Substitutions in a minibinder against a polyketide cyclase family protein

The target is Polyketide cyclase / dehydrase and lipid transport, from Actinomycetes.

Target sequence: MKPMVEVSGVVHAPPDEVVDRVYARFAGETGPYRPRVEVDRERRMVALQGGWWYRGEYTVDDHPAGTLVTHRVFNVARRARWSVPLANRLFIGFRAKVVAGFTALLDDLG

Starting binder sequence: EIKYFIEDKGLHVTLSEEEVKIEREFSAQMNEKEKRAFLRYILRAVNGENPDEEMDEEEREVVGRLRRGLEEIHNQ

Structure prediction before any mutation:
Amino acid sequence: MKPMVEVSGVVHAPPDEVVDRVYARFAGETGPYRPRVEVDRERRMVALQGGWWYRGEYTVDDHPAGTLVTHRVFNVARRARWSVPLANRLFIGFRAKVVAGFTALLDDLG
Amino acid sequence: EIKYFIEDKGLHVTLSEEEVKIEREFSAQMNEKEKRAFLRYILRAVNGENPDEEMDEEEREVVGRLRRGLEEIHNQ
């Protein structure tokens, strides 16, 4: 499955610390539409799973300058899947929000 | 030190072809009435409902056209 969005950046911190901080960033959030937060330490991955179409994955890999963090967003809709790219283009500004949110996350991780 | 805006990759590689097709064929050509009808449709999916079951006449027309057009793009 190809991601709708993929962005990455380098954080100057150890990989296990980065996984913990990414998880902590999202795990305490509450609300009626908050995504489920999953962590898989063996894969060095944190995932956010929405109720309709959204799955966001953060993966962490070694990098010579520290840790490479990659964020991928997938369309996993089981209903109205065809409509998701159009809805995101028309109403959400999805690409810009993903880039801005990831940039803010990396600022906090450093 | 954090490195921002990794140079080798971004949204353009993964999304650009499909996004351009969607923009050219649908997004730029929809009027506000059509956008509102489509919004009513997708809000039911956001709320965990099956949006295809309870469309009004306006929604049926707009959604039918959009769905057929997008399926044609994906089949090419």

Every structure and binding effect described here is a computed prediction, and nothing has been measured.

1. What happens when binder Glu19, a first-helix residue that only grazes target Arg89 and Arg95, is shortened to Asp? Prediction: The variant is more likely to bind than the starting design, by the model, and becomes the running best. The binder shifts, setting Asp19 against target Pro85 and its own Lys9 against target Thr103, while its Ser16 forms a backbone hydrogen bond with target Met4. The new seating probably outweighs the losses, which include the salt bridge from binder Glu23 to target Arg89.

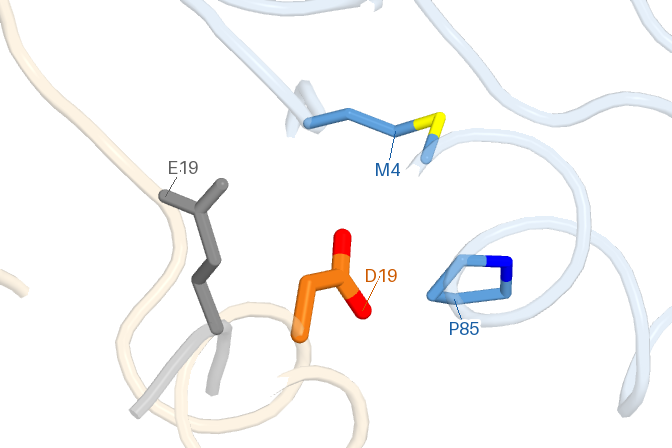
Glu19 to Asp near target Met4 and Pro85, with the old binder laid onto the new pose, the old side chain gray, the new one orange and target residues blue. Here and below, any dashes link polar atoms that lie close in one sampled model; a bond that most other predictions lack is treated as absent in the text.

2. Binder Met30 lies in a loop and rests on target Leu90. What does Met30 to Trp do? Prediction: This substitution is predicted to destabilize the complex greatly. Trp30 still meets Leu90, but binder Leu15 and Ser16 lose their hold on target Val5 and Met4. Making room for the bulky ring may disturb the end of the binder's second strand.

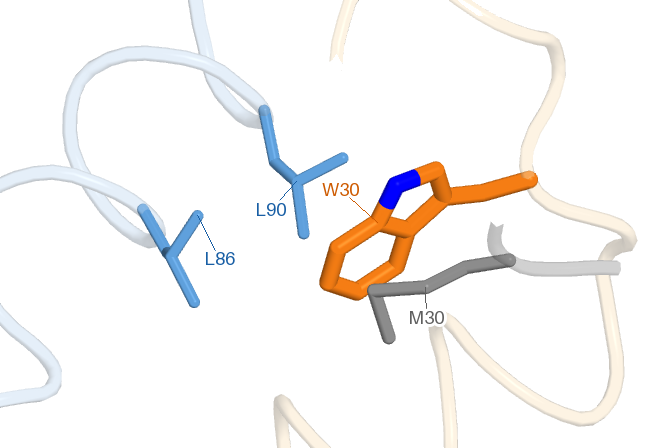
Met30 to Trp, beside target Leu86 and Leu90.

3. Binder Asp19 touches target Pro85, and binder Phe38, in the second helix, nestles among target Trp82, Ser83, Leu86, Ala87, Leu90 and Phe91. How do Asp19 to Tyr and Phe38 to Ala fare together? Prediction: By the model, binding is less likely than with the running best. Tyr19 touches target Met4 and Pro85 and hydrogen-bonds to target Asn88, while Ala38 scarcely reaches Leu86 and Leu90. Stripping the ring from that hydrophobic patch is a plausible cause, though this step does not separate the substitutions.

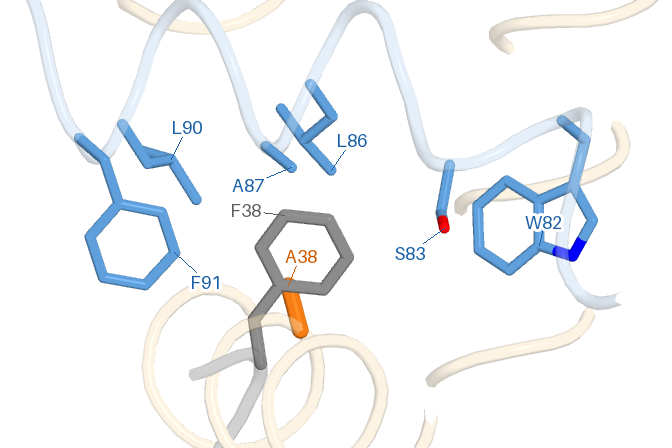
Phe38 to Ala, among target Trp82, Ser83, Leu86, Ala87, Leu90 and Phe91.

4. What follows from binder Phe38 to Tyr, which adds a hydroxyl to the ring lying in that same target patch between Trp82 and Phe91? Prediction: The model makes this variant far less likely to bind. It cannot place the binder reliably, so the new contacts are unknown. The hydroxyl may crowd the site or be buried without a hydrogen-bond partner.

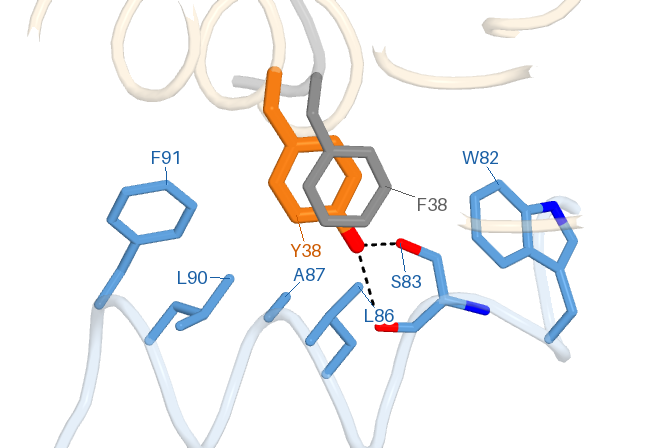
Phe38 to Tyr, with target Trp82, Ser83, Leu86, Ala87, Leu90 and Phe91.

5. Val20, in the binder's first helix, just brushes target Arg95. What is the effect of Val20 to Met? Prediction: A large destabilization of the complex is predicted. Met20 makes little more of Arg95, and although binder Val13 gains target Val99, binder Lys9 and Ser16 part from target Thr103 and Met4. These distant losses may matter, but the local contacts do not explain the result.

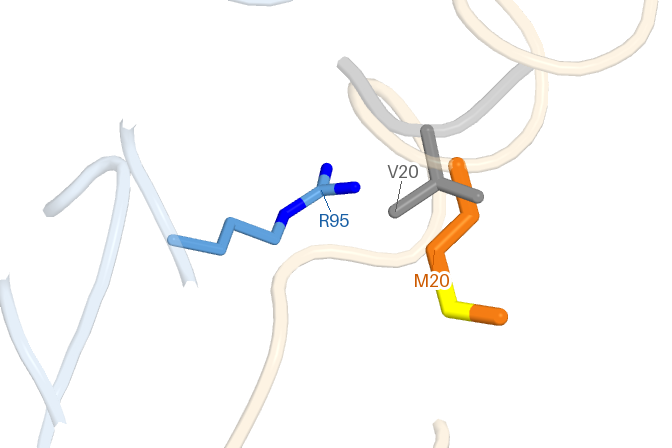
Val20 to Met, near target Arg95.

6. His12, in the binder's second strand, shares a backbone hydrogen bond with target Ser8. How does the complex respond to His12 to Asp? Prediction: The substitution is predicted to destabilize it. Asp12 has no lasting contact, and the binder shifts, regaining the salt bridge to target Arg89 as its Leu11 and Val13 leave target Phe102 and Val7. Aspartate is generally a poor strand former, which could loosen a pairing made through the backbone.

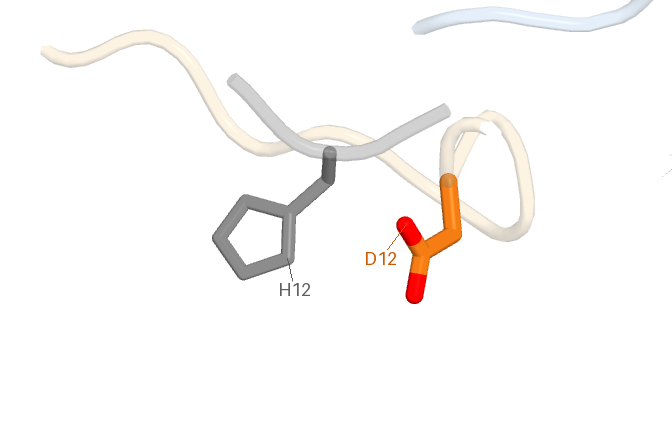
His12 to Asp, with the old binder laid onto the new pose and no target residue near enough to draw.

7. What comes of Phe26 to His, where the binder's first helix leans on target Leu86? Prediction: Binding becomes far less likely, by the model. His26 keeps the Leu86 contact and also reaches target Arg89. Its polar ring is probably a poorer partner for the hydrocarbon side chain of leucine, despite the added contact.

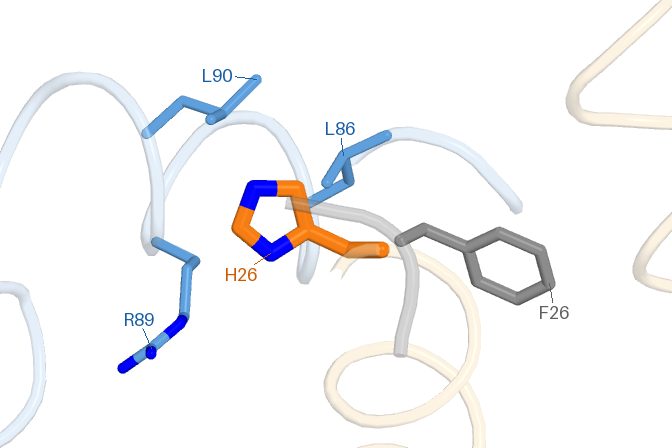
Phe26 to His, facing target Leu86, Arg89 and Leu90.

8. Binder Met30 contacts target Leu90, and Leu70, in the binder's third helix, contacts target Trp82. What if Met30 to Leu is combined with Leu70 to Ala? Prediction: The pair is predicted to stabilize the complex, and both substitutions join Asp19 in the running best. Leu30 only skims Leu90, Ala70 still touches Trp82, and binder Pro51 now meets target Arg79. Shorter side chains may let the helices settle more comfortably, but neither substitution can be credited alone.

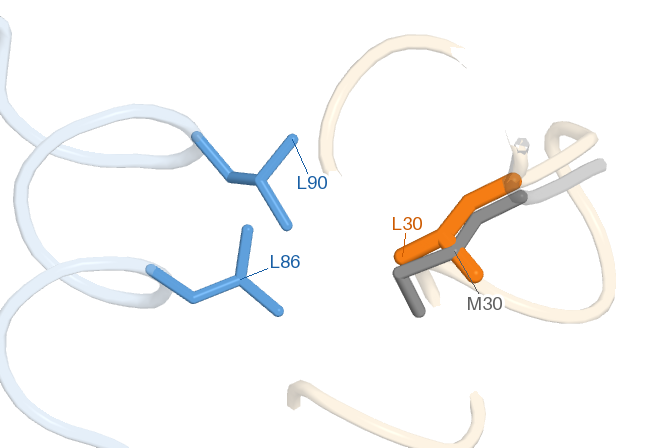
Met30 to Leu, beside target Leu86 and Leu90.

9. In the binder's loops, Lys9 lies against target Thr103 and Glu49 has a backbone hydrogen bond with target Arg79. What do Lys9 to Arg and Glu49 to Arg bring? Prediction: The variant is about as likely to bind, by the model, and the running best stands. Arg9 keeps Thr103 and adds a salt bridge to target Asp107, while Arg49 hardly meets Arg79. A gain at one site may cancel the cost of bringing like charges together at the other.

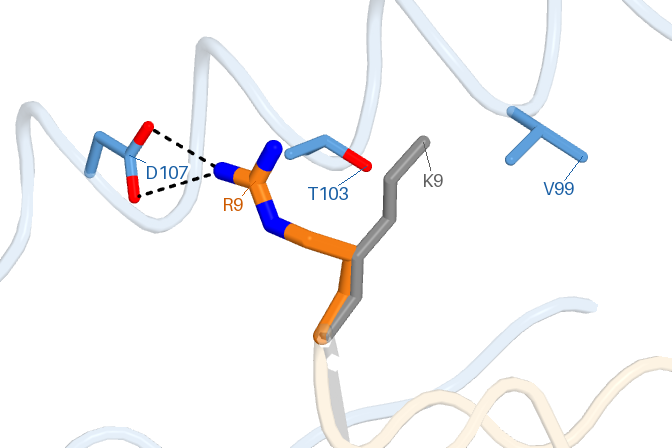
Lys9 to Arg, near target Val99, Thr103 and Asp107.

10. Arg24, in the binder's first helix, has no consistent partner on the target. What does the charge reversal Arg24 to Glu do? Prediction: The predicted stability of the complex is essentially unchanged, and the substitution is not kept. Glu24 also stays clear of the target, which is presumably why its charge matters little.

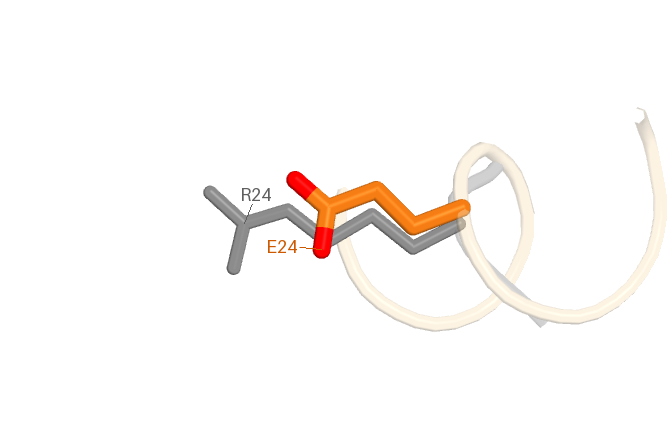
Arg24 to Glu, with no target residue close enough to show.

11. Tyr4, in the binder's first strand, makes glancing contact with target Val99. How does Tyr4 to Trp turn out? Prediction: This design is less likely to bind, by the model. Trp4 finds no regular partner, and binder Ser16 stops packing against target Met4. The larger ring may unsettle the binder's strands, though the contacts offer only a weak explanation.

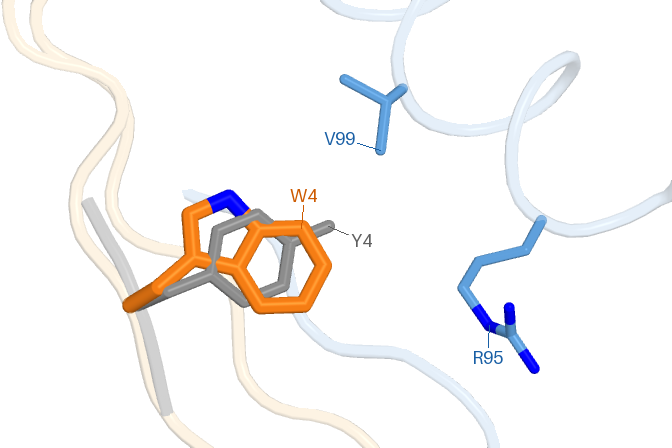
Tyr4 to Trp, near target Arg95 and Val99.

12. Binder Phe26 still sits against target Leu86. What happens with Phe26 to Leu? Prediction: The substitution is predicted to stabilize the complex greatly and is carried into the running best. Leu26 retains Leu86, and binder Lys35 gains a contact with target Leu90. Taken with the histidine in step 7, this suggests that the site suits a nonpolar side chain, and that a branched aliphatic one fits better than a flat ring.

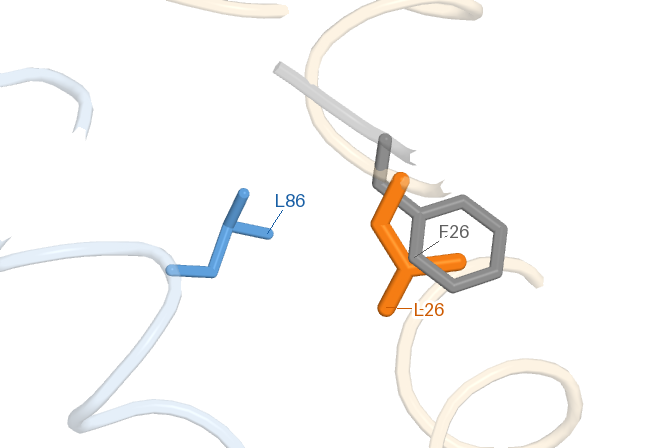
Phe26 to Leu, against target Leu86.

13. In the running best, Ile42 of the second helix packs against target Trp52 and Ala87. What results from Ile42 to Gln? Prediction: By the model, the variant is much less likely to bind. Gln42 keeps Ala87 and hydrogen-bonds to target Ser83 but gives up Trp52. The new bond probably cannot repay the lost hydrophobic packing and the cost of taking an amide out of water.

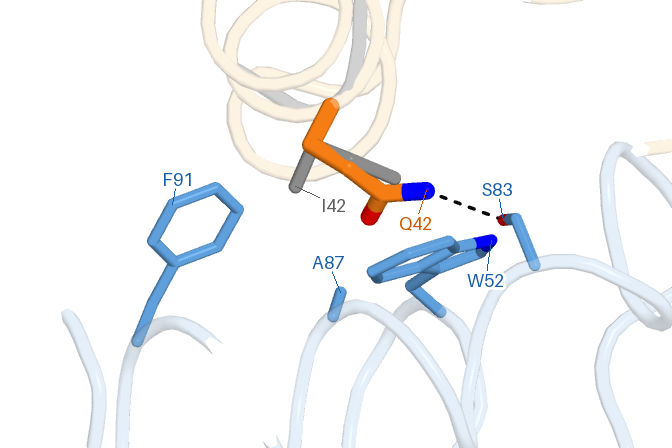
Ile42 to Gln, among target Trp52, Ser83, Ala87 and Phe91.

14. Leu15, in the binder's second strand, touches target Val5 and Arg95, and Lys35, in its second helix, touches target Leu90. What is the joint effect of Leu15 to Ala and Lys35 to Arg? Prediction: Together they are predicted to destabilize the complex. Arg35 holds on to Leu90, whereas Ala15 makes only faint contact with target Met4, Val5 and Arg95. Lost leucine packing seems the likelier cause, although neither substitution is tried alone.

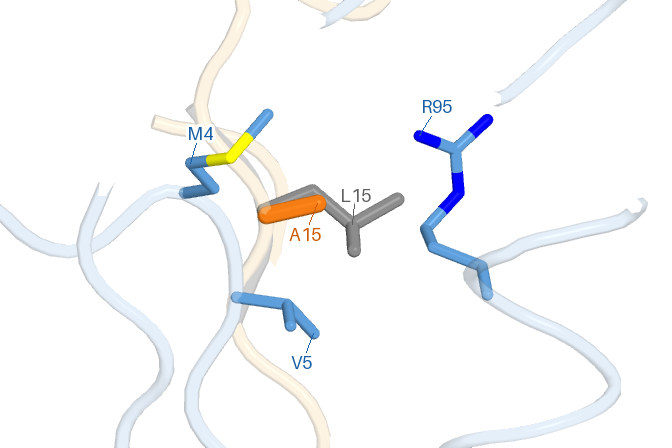
Leu15 to Ala, near target Met4, Val5 and Arg95.

15. How does Val13 to Phe fare, where the binder's second strand lies against target Val7? Prediction: The model finds binding far less likely. Phe13 spreads across target Val5, Val7 and Val99, but binder Leu15 loses its own contact with Val5. The ring appears to crowd out its neighbor, so touching more of the target need not mean fitting it better.

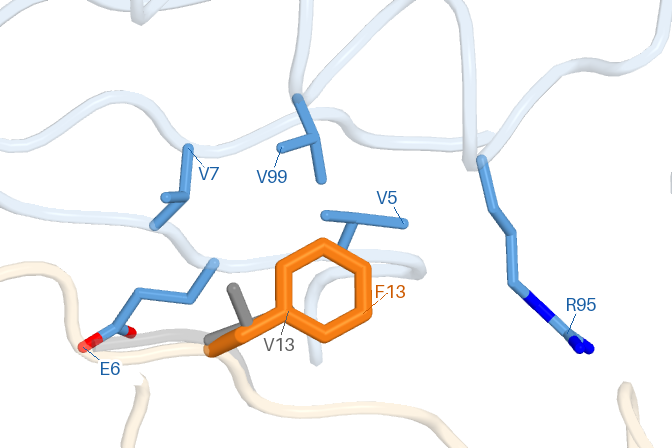
Val13 to Phe, with target Val5, Glu6, Val7, Arg95 and Val99.

16. Arg67, in the binder's third helix, rests against target Trp82. What does Arg67 to Met change? Prediction: It is predicted to destabilize the complex, and the running best stands. Met67 still touches Trp82, so the contacts alone do not account for this. Arginine may offer a cation–pi attraction to the indole ring that neutral methionine cannot.

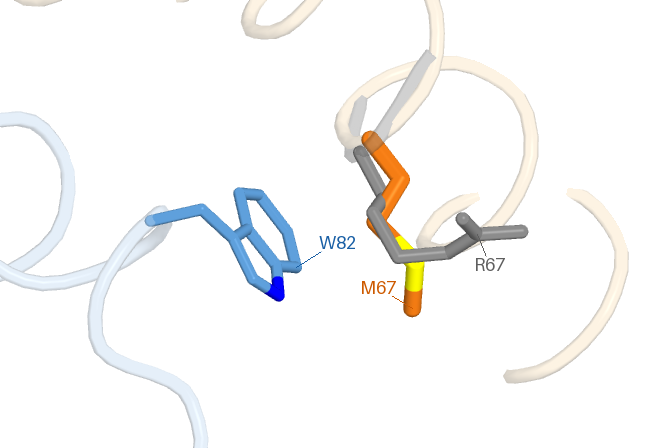
Arg67 to Met, beside target Trp82.

The best design overall comes from step 12 and carries Glu19 to Asp, Phe26 to Leu, Met30 to Leu and Leu70 to Ala. By the model, it is far more likely to bind than the starting design, and its interface is predicted with confidence.

Final binder sequence: EIKYFIEDKGLHVTLSEEDVKIERELSAQLNEKEKRAFLRYILRAVNGENPDEEMDEEEREVVGRLRRGAEEIHNQ

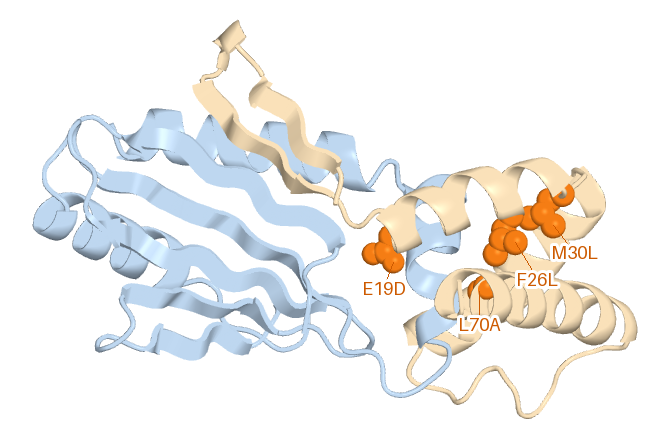
The whole final complex, with the target pale blue, the binder pale orange and the side chains that differ from the start as orange spheres.

The predictions favor a binder that covers the target's helical patch from Trp82 to Phe91, along with nearby Trp52, with well-fitted nonpolar side chains. Binder Phe38 lies at the center, Ile42 spans target Trp52 and Ala87, and Leu26 meets target Leu86. Around target Trp82, binder Tyr41, Val63 and Leu66 supply packing, and arginine is preferred to methionine at binder position 67. Binder Leu30 and Ala70 are supported only as a pair.

They also favor backbone pairing of binder His12, Thr14 and Ser16 with target Ser8, Glu6 and Met4, backed on the binder by a compact Val13, probably Leu15, and a short Asp19 against target Pro85. They argue against histidine at binder position 26, tyrosine at 38, glutamine at 42 and aspartate at 12, all of which add polarity, and against extra bulk at binder positions 4, 13, 20 and 30.